Designing a nanobody against a bacterial RidA family protein

The target is a bacterial RidA family protein: MTIQKTGRIDSWGPKIFLGSAAGDIASVCLTAPDKSEDFAGQTRGILAVIDDLLGQMGSDRGQLLSAQVWLADIADWPAFVPLWNDWINNNAPPGLSVVQMSASRRDSMLEIRVWAARADQTQG

The starting nanobody, numbered sequentially like the target, is: EVKLVESGGGLVQPGGSLRLSCAASGSVSRIVLMGWYRQTPGKQRDLVADISSNGFAYYGDSVKGRFTISRDNTKNTVYLQMNSLKPEDTAVYYCYGLILSFGSYWGQGTQVTVSS

Backbone model:
Amino acid sequence: MTIQKTGRIDSWGPKIFLGSAAGDIASVCLTAPDKSEDFAGQTRGILAVIDDLLGQMGSDRGQLLSAQVWLADIADWPAFVPLWNDWINNNAPPGLSVVQMSASRRDSMLEIRVWAARADQTQG
Amino acid sequence: EVKLVESGGGLVQPGGSLRLSCAASGSVSRIVLMGWYRQTPGKQRDLVADISSNGFAYYGDSVKGRFTISRDNTKNTVYLQMNSLKPEDTAVYYCYGLILSFGSYWGQGTQVTVSS
């Protein structure tokens, strides 16, 4: 099985790839690239990276299987909902879990992990 | 080492239109999000609109239906068409770009003044 990786992070923290795929499944997980943004800005930044990396792995937001959201403060739930709903835009939404949890970095207001199917090979 | 250069600001009467553009240059990883914020003196920057590399656009509530954001990935350029301008739209407009490994980049800003 070939493992594709994308979204390499080689900075001061742990060395990781934000996205990976094997077979028919892709995964992306991240906190906001710019933690100086407010909650909405961090959320939009994460969602934009998910779009980009899923695209690189032959997937997209219409192929989501599962999404896990960790909020630093559950009081941000009402702000999260409209941003998520606008982004999903009635495309086949995934199973969704949203919980409160302390992030690894002080300024992270949320983290999102998604699992997605990769685009089907319909015909040769 | 990304540089963002805005153009297109100016003075316009209420009800008028302006088109802003912002070009990114330099040694560039993929820019996953480009857009515009605006700021009046003494206030924080407010999102006007942003657009992902896949073309997904998001608009602040005060500009929905009046402003349109678009993006040309081959030129690394984002555009903001501003129609039906109101005095409340008067601000410095800053171009914004998000790059995965390097975070956010900002232009120097362009003044838009809507004067009755």

Every structure and effect described here is a computed prediction, not a measurement.

The first trial makes two substitutions in the binder's CDR3, L100F and S104T, and predicted binding stays about where it was. F100 rests against the same target residues as the leucine (G7, I9, L18 and V49), and T104 keeps the serine's hydrogen bond to target D34. The larger side chains apparently just repeat the old jobs, and the starting design remains the reference.

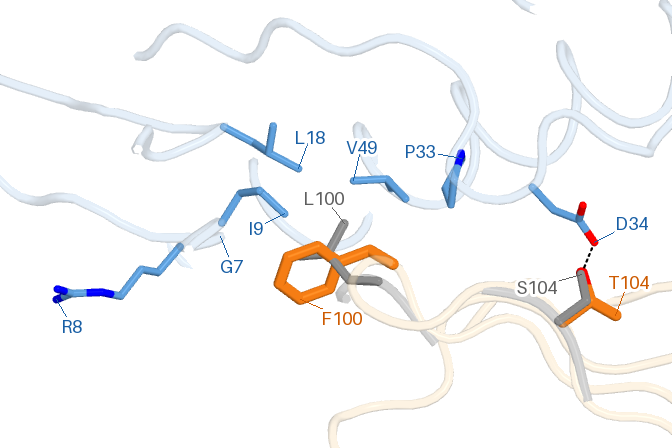
L100F and S104T near target I9, L18, D34 and V49, with old side chains in gray, new ones in orange and target residues in blue. Only one of the repeated predictions is pictured each time, with dashes for its possible hydrogen bonds; the description keeps to bonds found in a majority of the models.

When introduced into CDR2, F56I is predicted to impair binding severely. The phenylalanine lies against target R61, D86 and W87, whereas the isoleucine variant cannot be placed reliably on the target. A flat ring may suit these arginine and tryptophan neighbors better than a branched chain. F56 stays.

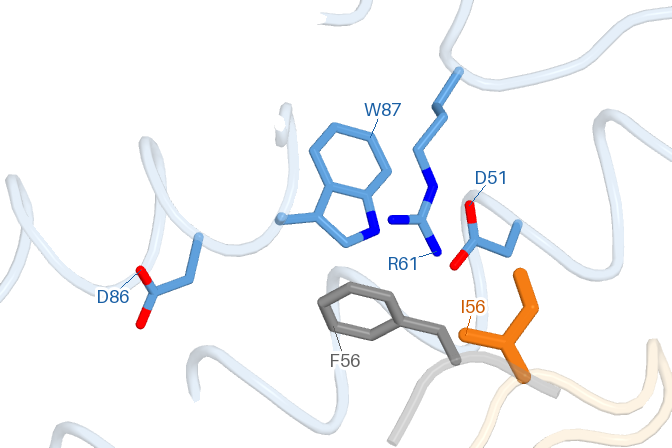
F56I with target D51, R61, D86 and W87.

With S53T, also in CDR2, predicted binding comes out about equal to the reference. Both side chains offer a hydroxyl to target D52, and the extra methyl group makes no evident difference. The reference is unchanged.

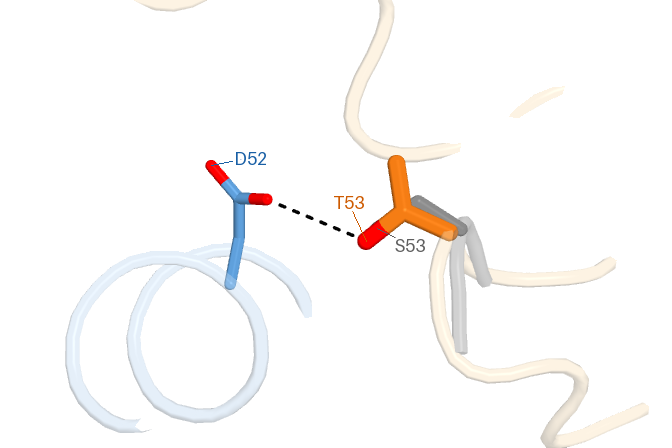
S53T with target D52.

Once R30I and V32F in CDR1 and L98E in CDR3 are introduced, the nanobody is predicted to be a far weaker binder. Originally, R30 forms a salt bridge with target D52, V32 leans on that aspartate, and L98 covers target P33 and G45. The variant has no dependable pose and is dropped. Losing the salt bridge, adding bulk or putting a charge on a nonpolar patch could each be responsible.

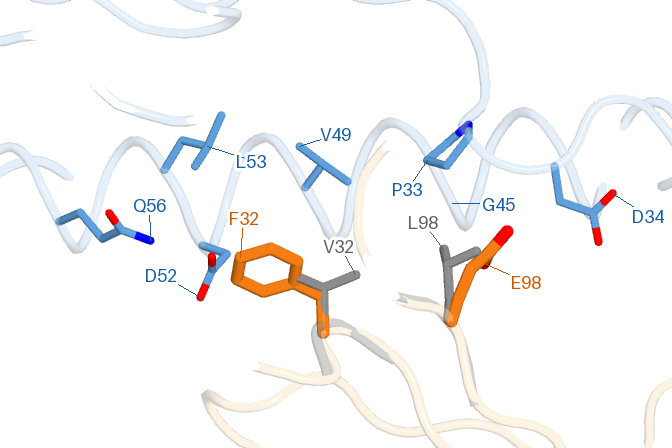
V32F and L98E laid onto the earlier design's pose, with target P33, G45, V49 and D52.

Next comes L100I with S101Q in CDR3, and predicted binding is stronger than for the reference. Isoleucine gives up the leucine's contacts with target G7, I9 and L18, keeps V49 and reaches L53. Q101 retains the hydrogen bond to the backbone of target R8. A branched side chain may sit better against the hydrophobic face of the target helix, though the two substitutions cannot be separated. This variant becomes the reference.

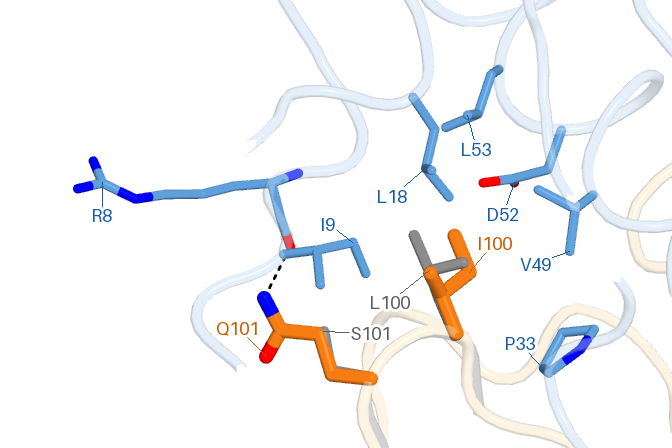
L100I and S101Q with target R8, I9, L18, V49 and L53.

N54V in CDR2 likely makes a better binder than the reference, according to the prediction. Valine sits against target D51, as asparagine does in the reference, while binder Q101 loses its hydrogen bond to R8. These contacts do not explain the gain, but V54 is carried forward.

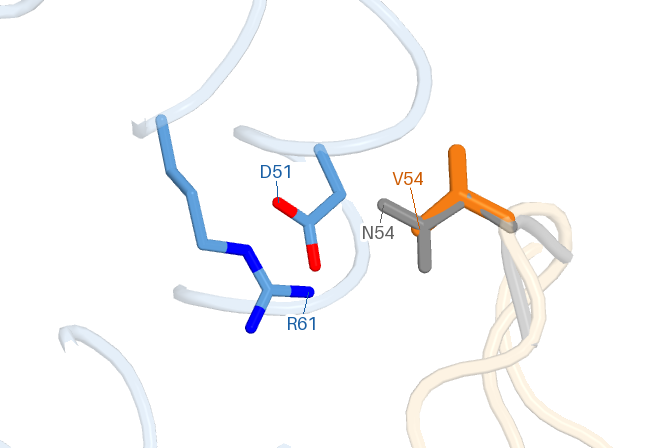
N54V with target D51 and R61.

Now, when it comes to S53T, V54S and Y58F, all in CDR2, predicted binding gets better. T53 keeps the hydrogen bond to target D52 and also nestles against it. S54 adds a hydrogen bond to target D51, as does the unchanged binder S52. F58 holds the tyrosine's contacts with target R44 and L83 and adds target L47.

Small hydroxyl side chains plausibly suit the two aspartates, and a plain ring the leucines. S53T alone was neutral in an earlier background, but no single substitution can be credited here. All three enter the reference.

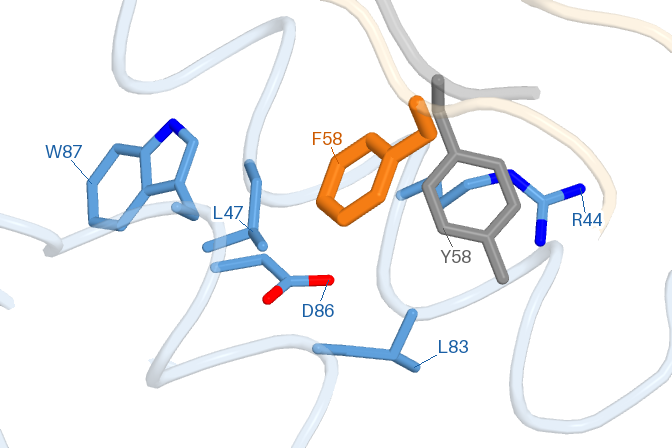
Y58F with target R44, L47, L83, D86 and W87.

Introduced into this reference, F56V weakens predicted binding. Valine still touches target R61 and W87 but no longer reaches D86, and binder S52 loses its close fit against target D51. The smaller side chain probably covers too little of this patch, so phenylalanine is kept.

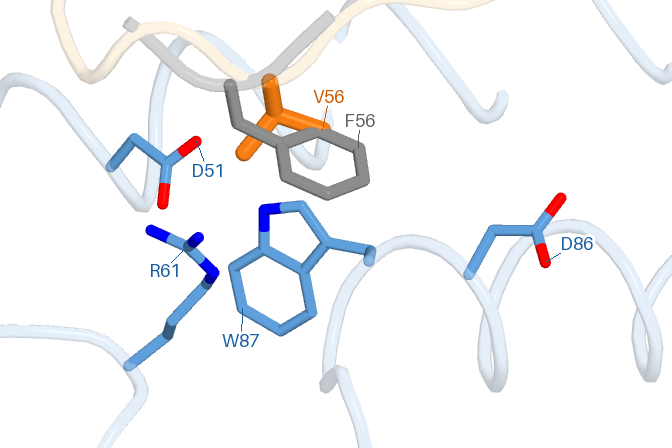
F56V with target D51, R61, D86 and W87.

With T53V and F56W in CDR2 and S104Y in CDR3, predicted binding comes out far weaker than for the reference. V53 cannot hydrogen bond to target D52, and Y104 touches target D34 and E37 without the serine's bond to D34. W56 keeps W87 and bonds to D86, but trades R61 for target R44 and L47. The binder's framework residues Y37 and L47 also lose their hold on R44. Lost hydrogen bonds and a displaced ring may both contribute, and none of the three is kept.

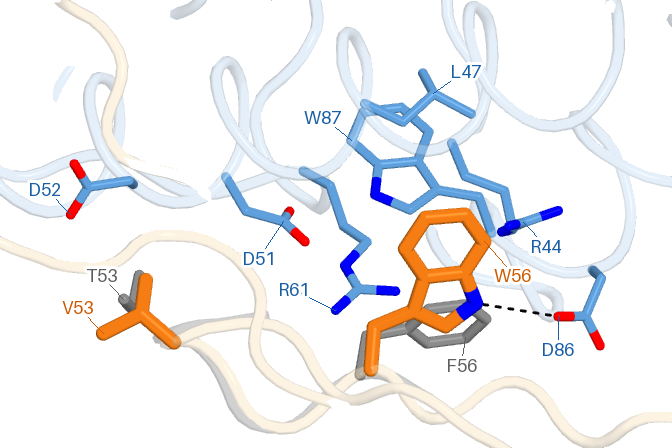
F56W and T53V with target R44, L47, D52, R61, D86 and W87.

Once F56L in CDR2 joins L98T and Q101D in CDR3, the design becomes a much weaker binder in the prediction. L56 touches only target W87, and T98 keeps target P33 but loses G45. D101, like the glutamine, only grazes the loop around target R8. The salt bridge from binder R30 to target D52 also disappears. Thinner packing at two sites is a plausible cause, and the reference stands.

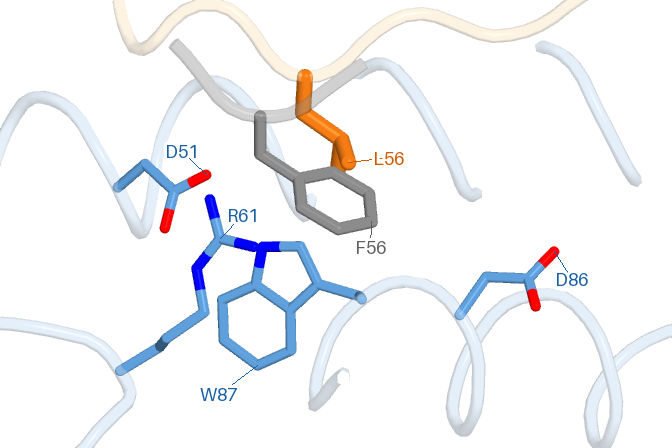
F56L with target D51, R61, D86 and W87.

Comparing F56Y, L98V and I100L with the reference, predicted binding is far weaker. Y56 keeps the ring's contacts and adds hydrogen bonds to target D86 and the backbone of W87. L100 returns to target G7, I9 and L18, while V98 falls short of G45. Binder S52 and S54 both lose their bonds to target D51. The new contacts apparently do not make up for the changes, and the set is discarded.

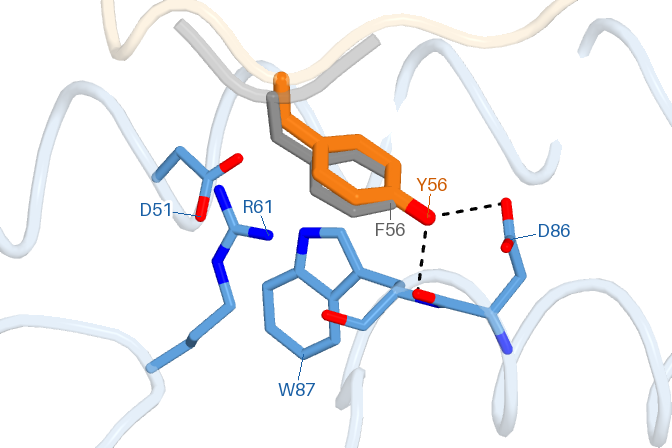
F56Y with target D51, R61, D86 and W87.

F58R in CDR2 is expected to make a much poorer binder than the reference. The ring's packing against target R44, L47 and L83 gives way to a positive charge close to R44, and binder Y37 and L47 lose their contacts with that arginine. Repulsion and lost hydrophobic packing probably act together. F58 stays.

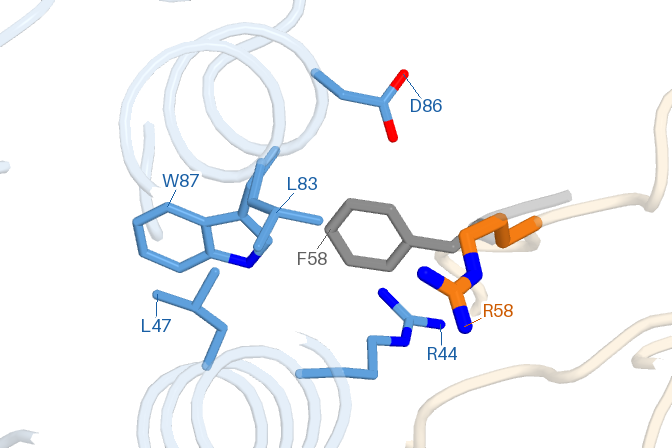
F58R with target R44, L47, L83, D86 and W87.

For R30Y, T53Y and Y96L, one in each CDR, predicted binding gets much worse. Y30 hydrogen bonds to target D52 but cannot replace the salt bridge. Y53 finds no stable partner, and the neighboring S52 and S54 lose their bonds to target D51. Position 96 only brushes target E37 either way. The damage seems to center on the two helix aspartates, and the reference is retained.

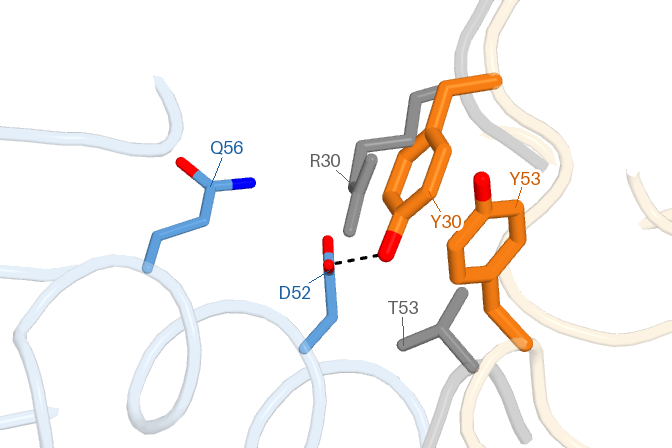
R30Y and T53Y with target D52 and Q56.

Placed alone in CDR3, L98F sharply impairs predicted binding. Phenylalanine touches target P33 but loses G45, and binder S104 no longer fits closely against target D34. Glycine leaves a shallow spot on a helix, which leucine may fill in a way that a rigid ring or a shorter chain cannot. L98 is kept.

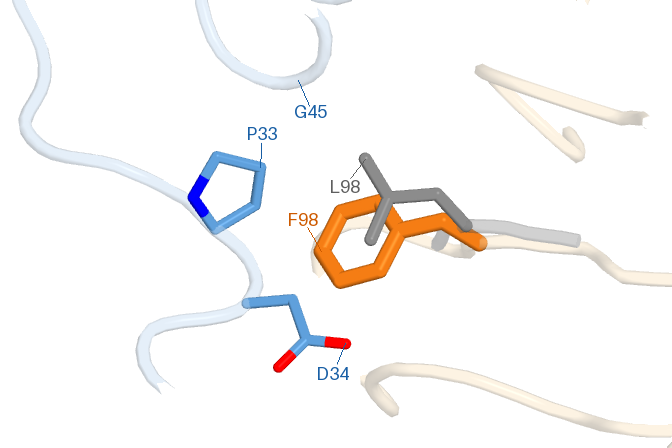
L98F with target P33, D34 and G45.

With F56Y on its own, predicted binding comes out far below the reference. The tyrosine still lies against target R61, D86 and W87, and adds hydrogen bonds to the backbone of the last two. The contacts do not account for the loss, although burying a hydroxyl may cost more than those bonds return. Phenylalanine stays.

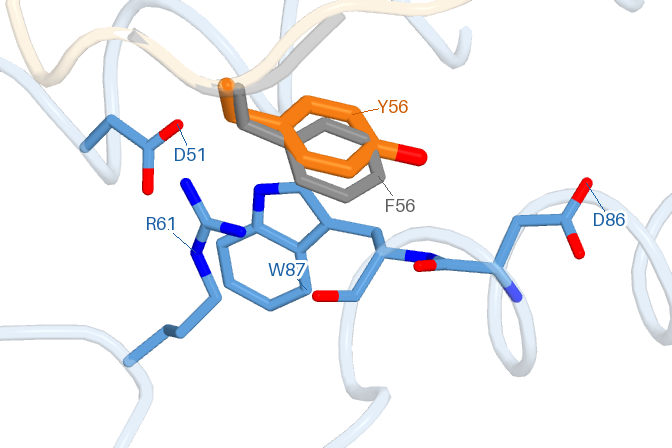
F56Y with target D51, R61, D86 and W87.

Once R30Y in CDR1 and L98H in CDR3 are introduced, the nanobody is expected to bind far more weakly. No trustworthy pose emerges, so the new contacts are unknown. The pair removes the charge that meets target D52 and puts a polar ring where leucine covers target P33 and G45. Either could matter, and neither is kept.

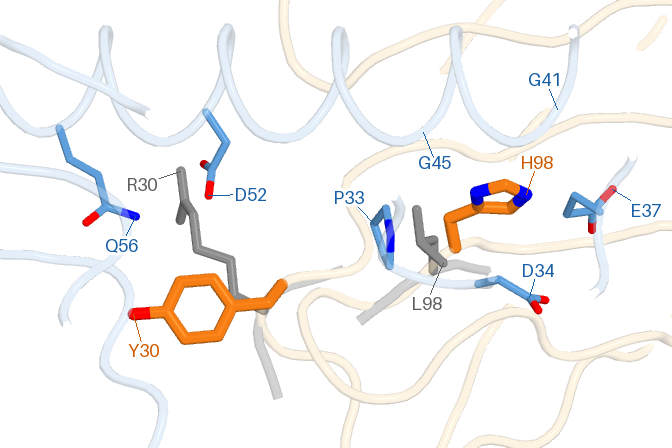
L98H and R30Y with target P33, G45, D52 and Q56.

G103N and S104N in CDR3, set against the reference, give weaker predicted binding. N104 preserves the hydrogen bond and packing with target D34, and N103, like glycine, hardly meets target P33. These contacts offer little explanation, though the loop may need glycine's flexibility. The reference holds.

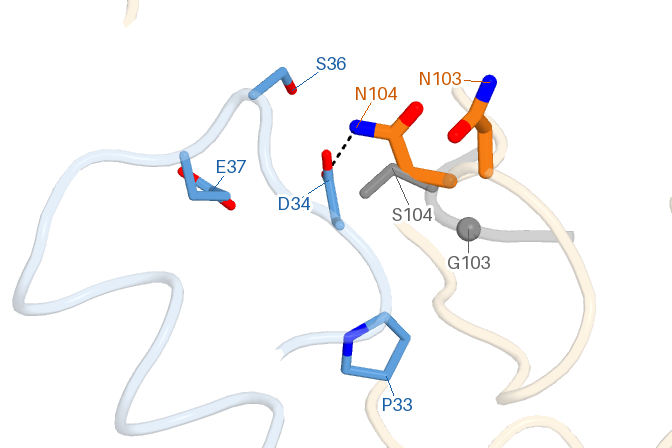
S104N and G103N with target P33, D34, S36 and E37.

G103V is predicted to make a far poorer binder than the reference. Valine has no lasting contact with the target, yet the loop around it changes: binder I100 and F102 pick up target L18 and I9, respectively, while L98 loses G45. This again suggests that glycine matters for the shape of CDR3, and it is kept.

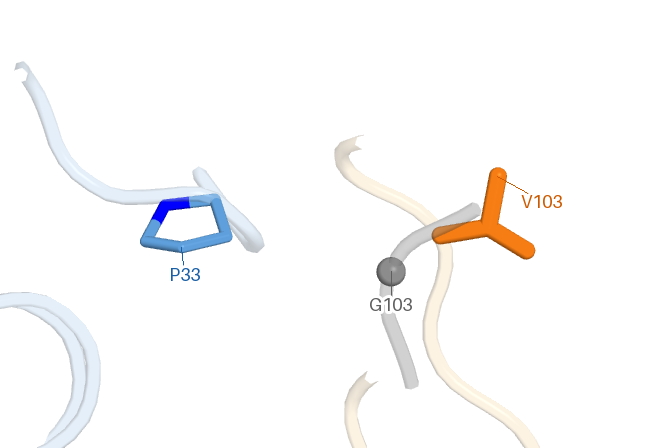
G103V with target P33.

When it comes to L33F in CDR1, predicted binding gets much worse. Leucine rests on the small target residue A48, and the phenylalanine variant has no convincing pose. There is probably too little room for a ring against the helix, so L33 stays.

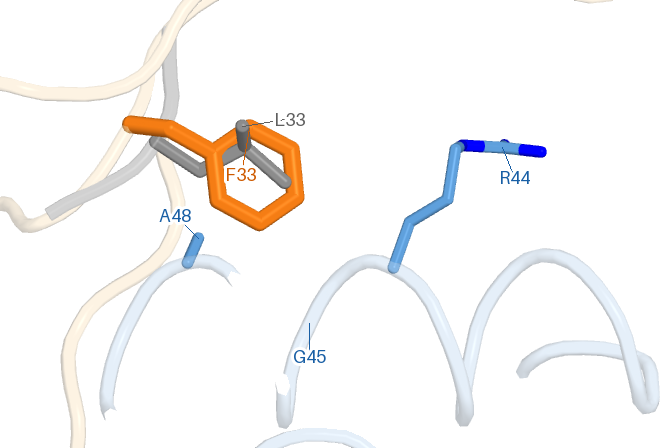
L33F with target R44, G45 and A48.

The best design overall comes from the seventh trial and carries S53T, N54S, Y58F, L100I and S101Q. It has a confidently modelled interface and is predicted to bind far better than the starting nanobody.

Its sequence is: EVKLVESGGGLVQPGGSLRLSCAASGSVSRIVLMGWYRQTPGKQRDLVADISTSGFAFYGDSVKGRFTISRDNTKNTVYLQMNSLKPEDTAVYYCYGLIIQFGSYWGQGTQVTVSS

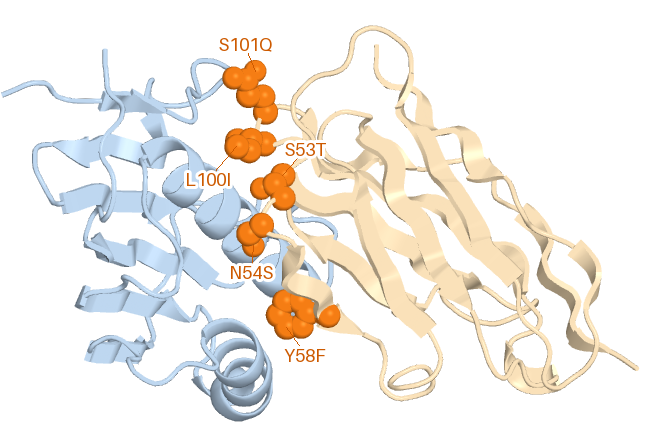
The whole final complex, with the target in pale blue, the binder in pale orange and side chains that differ from the start as orange spheres.

The predictions favor a binder that matches the target helix from R44 to D52. Its acidic end pairs with arginine at binder position 30 and small hydroxyl side chains at 52, 53 and 54. Target R44 is held by binder Y37, L47 and a salt bridge from D50, with phenylalanine beside it at 58, where a positive charge fares badly. Position 56 favors phenylalanine against target R61, D86 and W87, over both aliphatic side chains and tyrosine.

Elsewhere, the favored choices are leucine at binder 33 against target A48, leucine at 98 over P33 and G45, isoleucine at 100 against V49, glycine at 103, and a small hydrogen bond donor at 104 for D34. Several of these preferences rest on combined substitutions and are less certain. The predictions argue against rings at 33 and 98, a side chain at 103, and changes that strip away the polar contacts with target D51 and D52. They also show that an added hydrogen bond need not mean a better fit.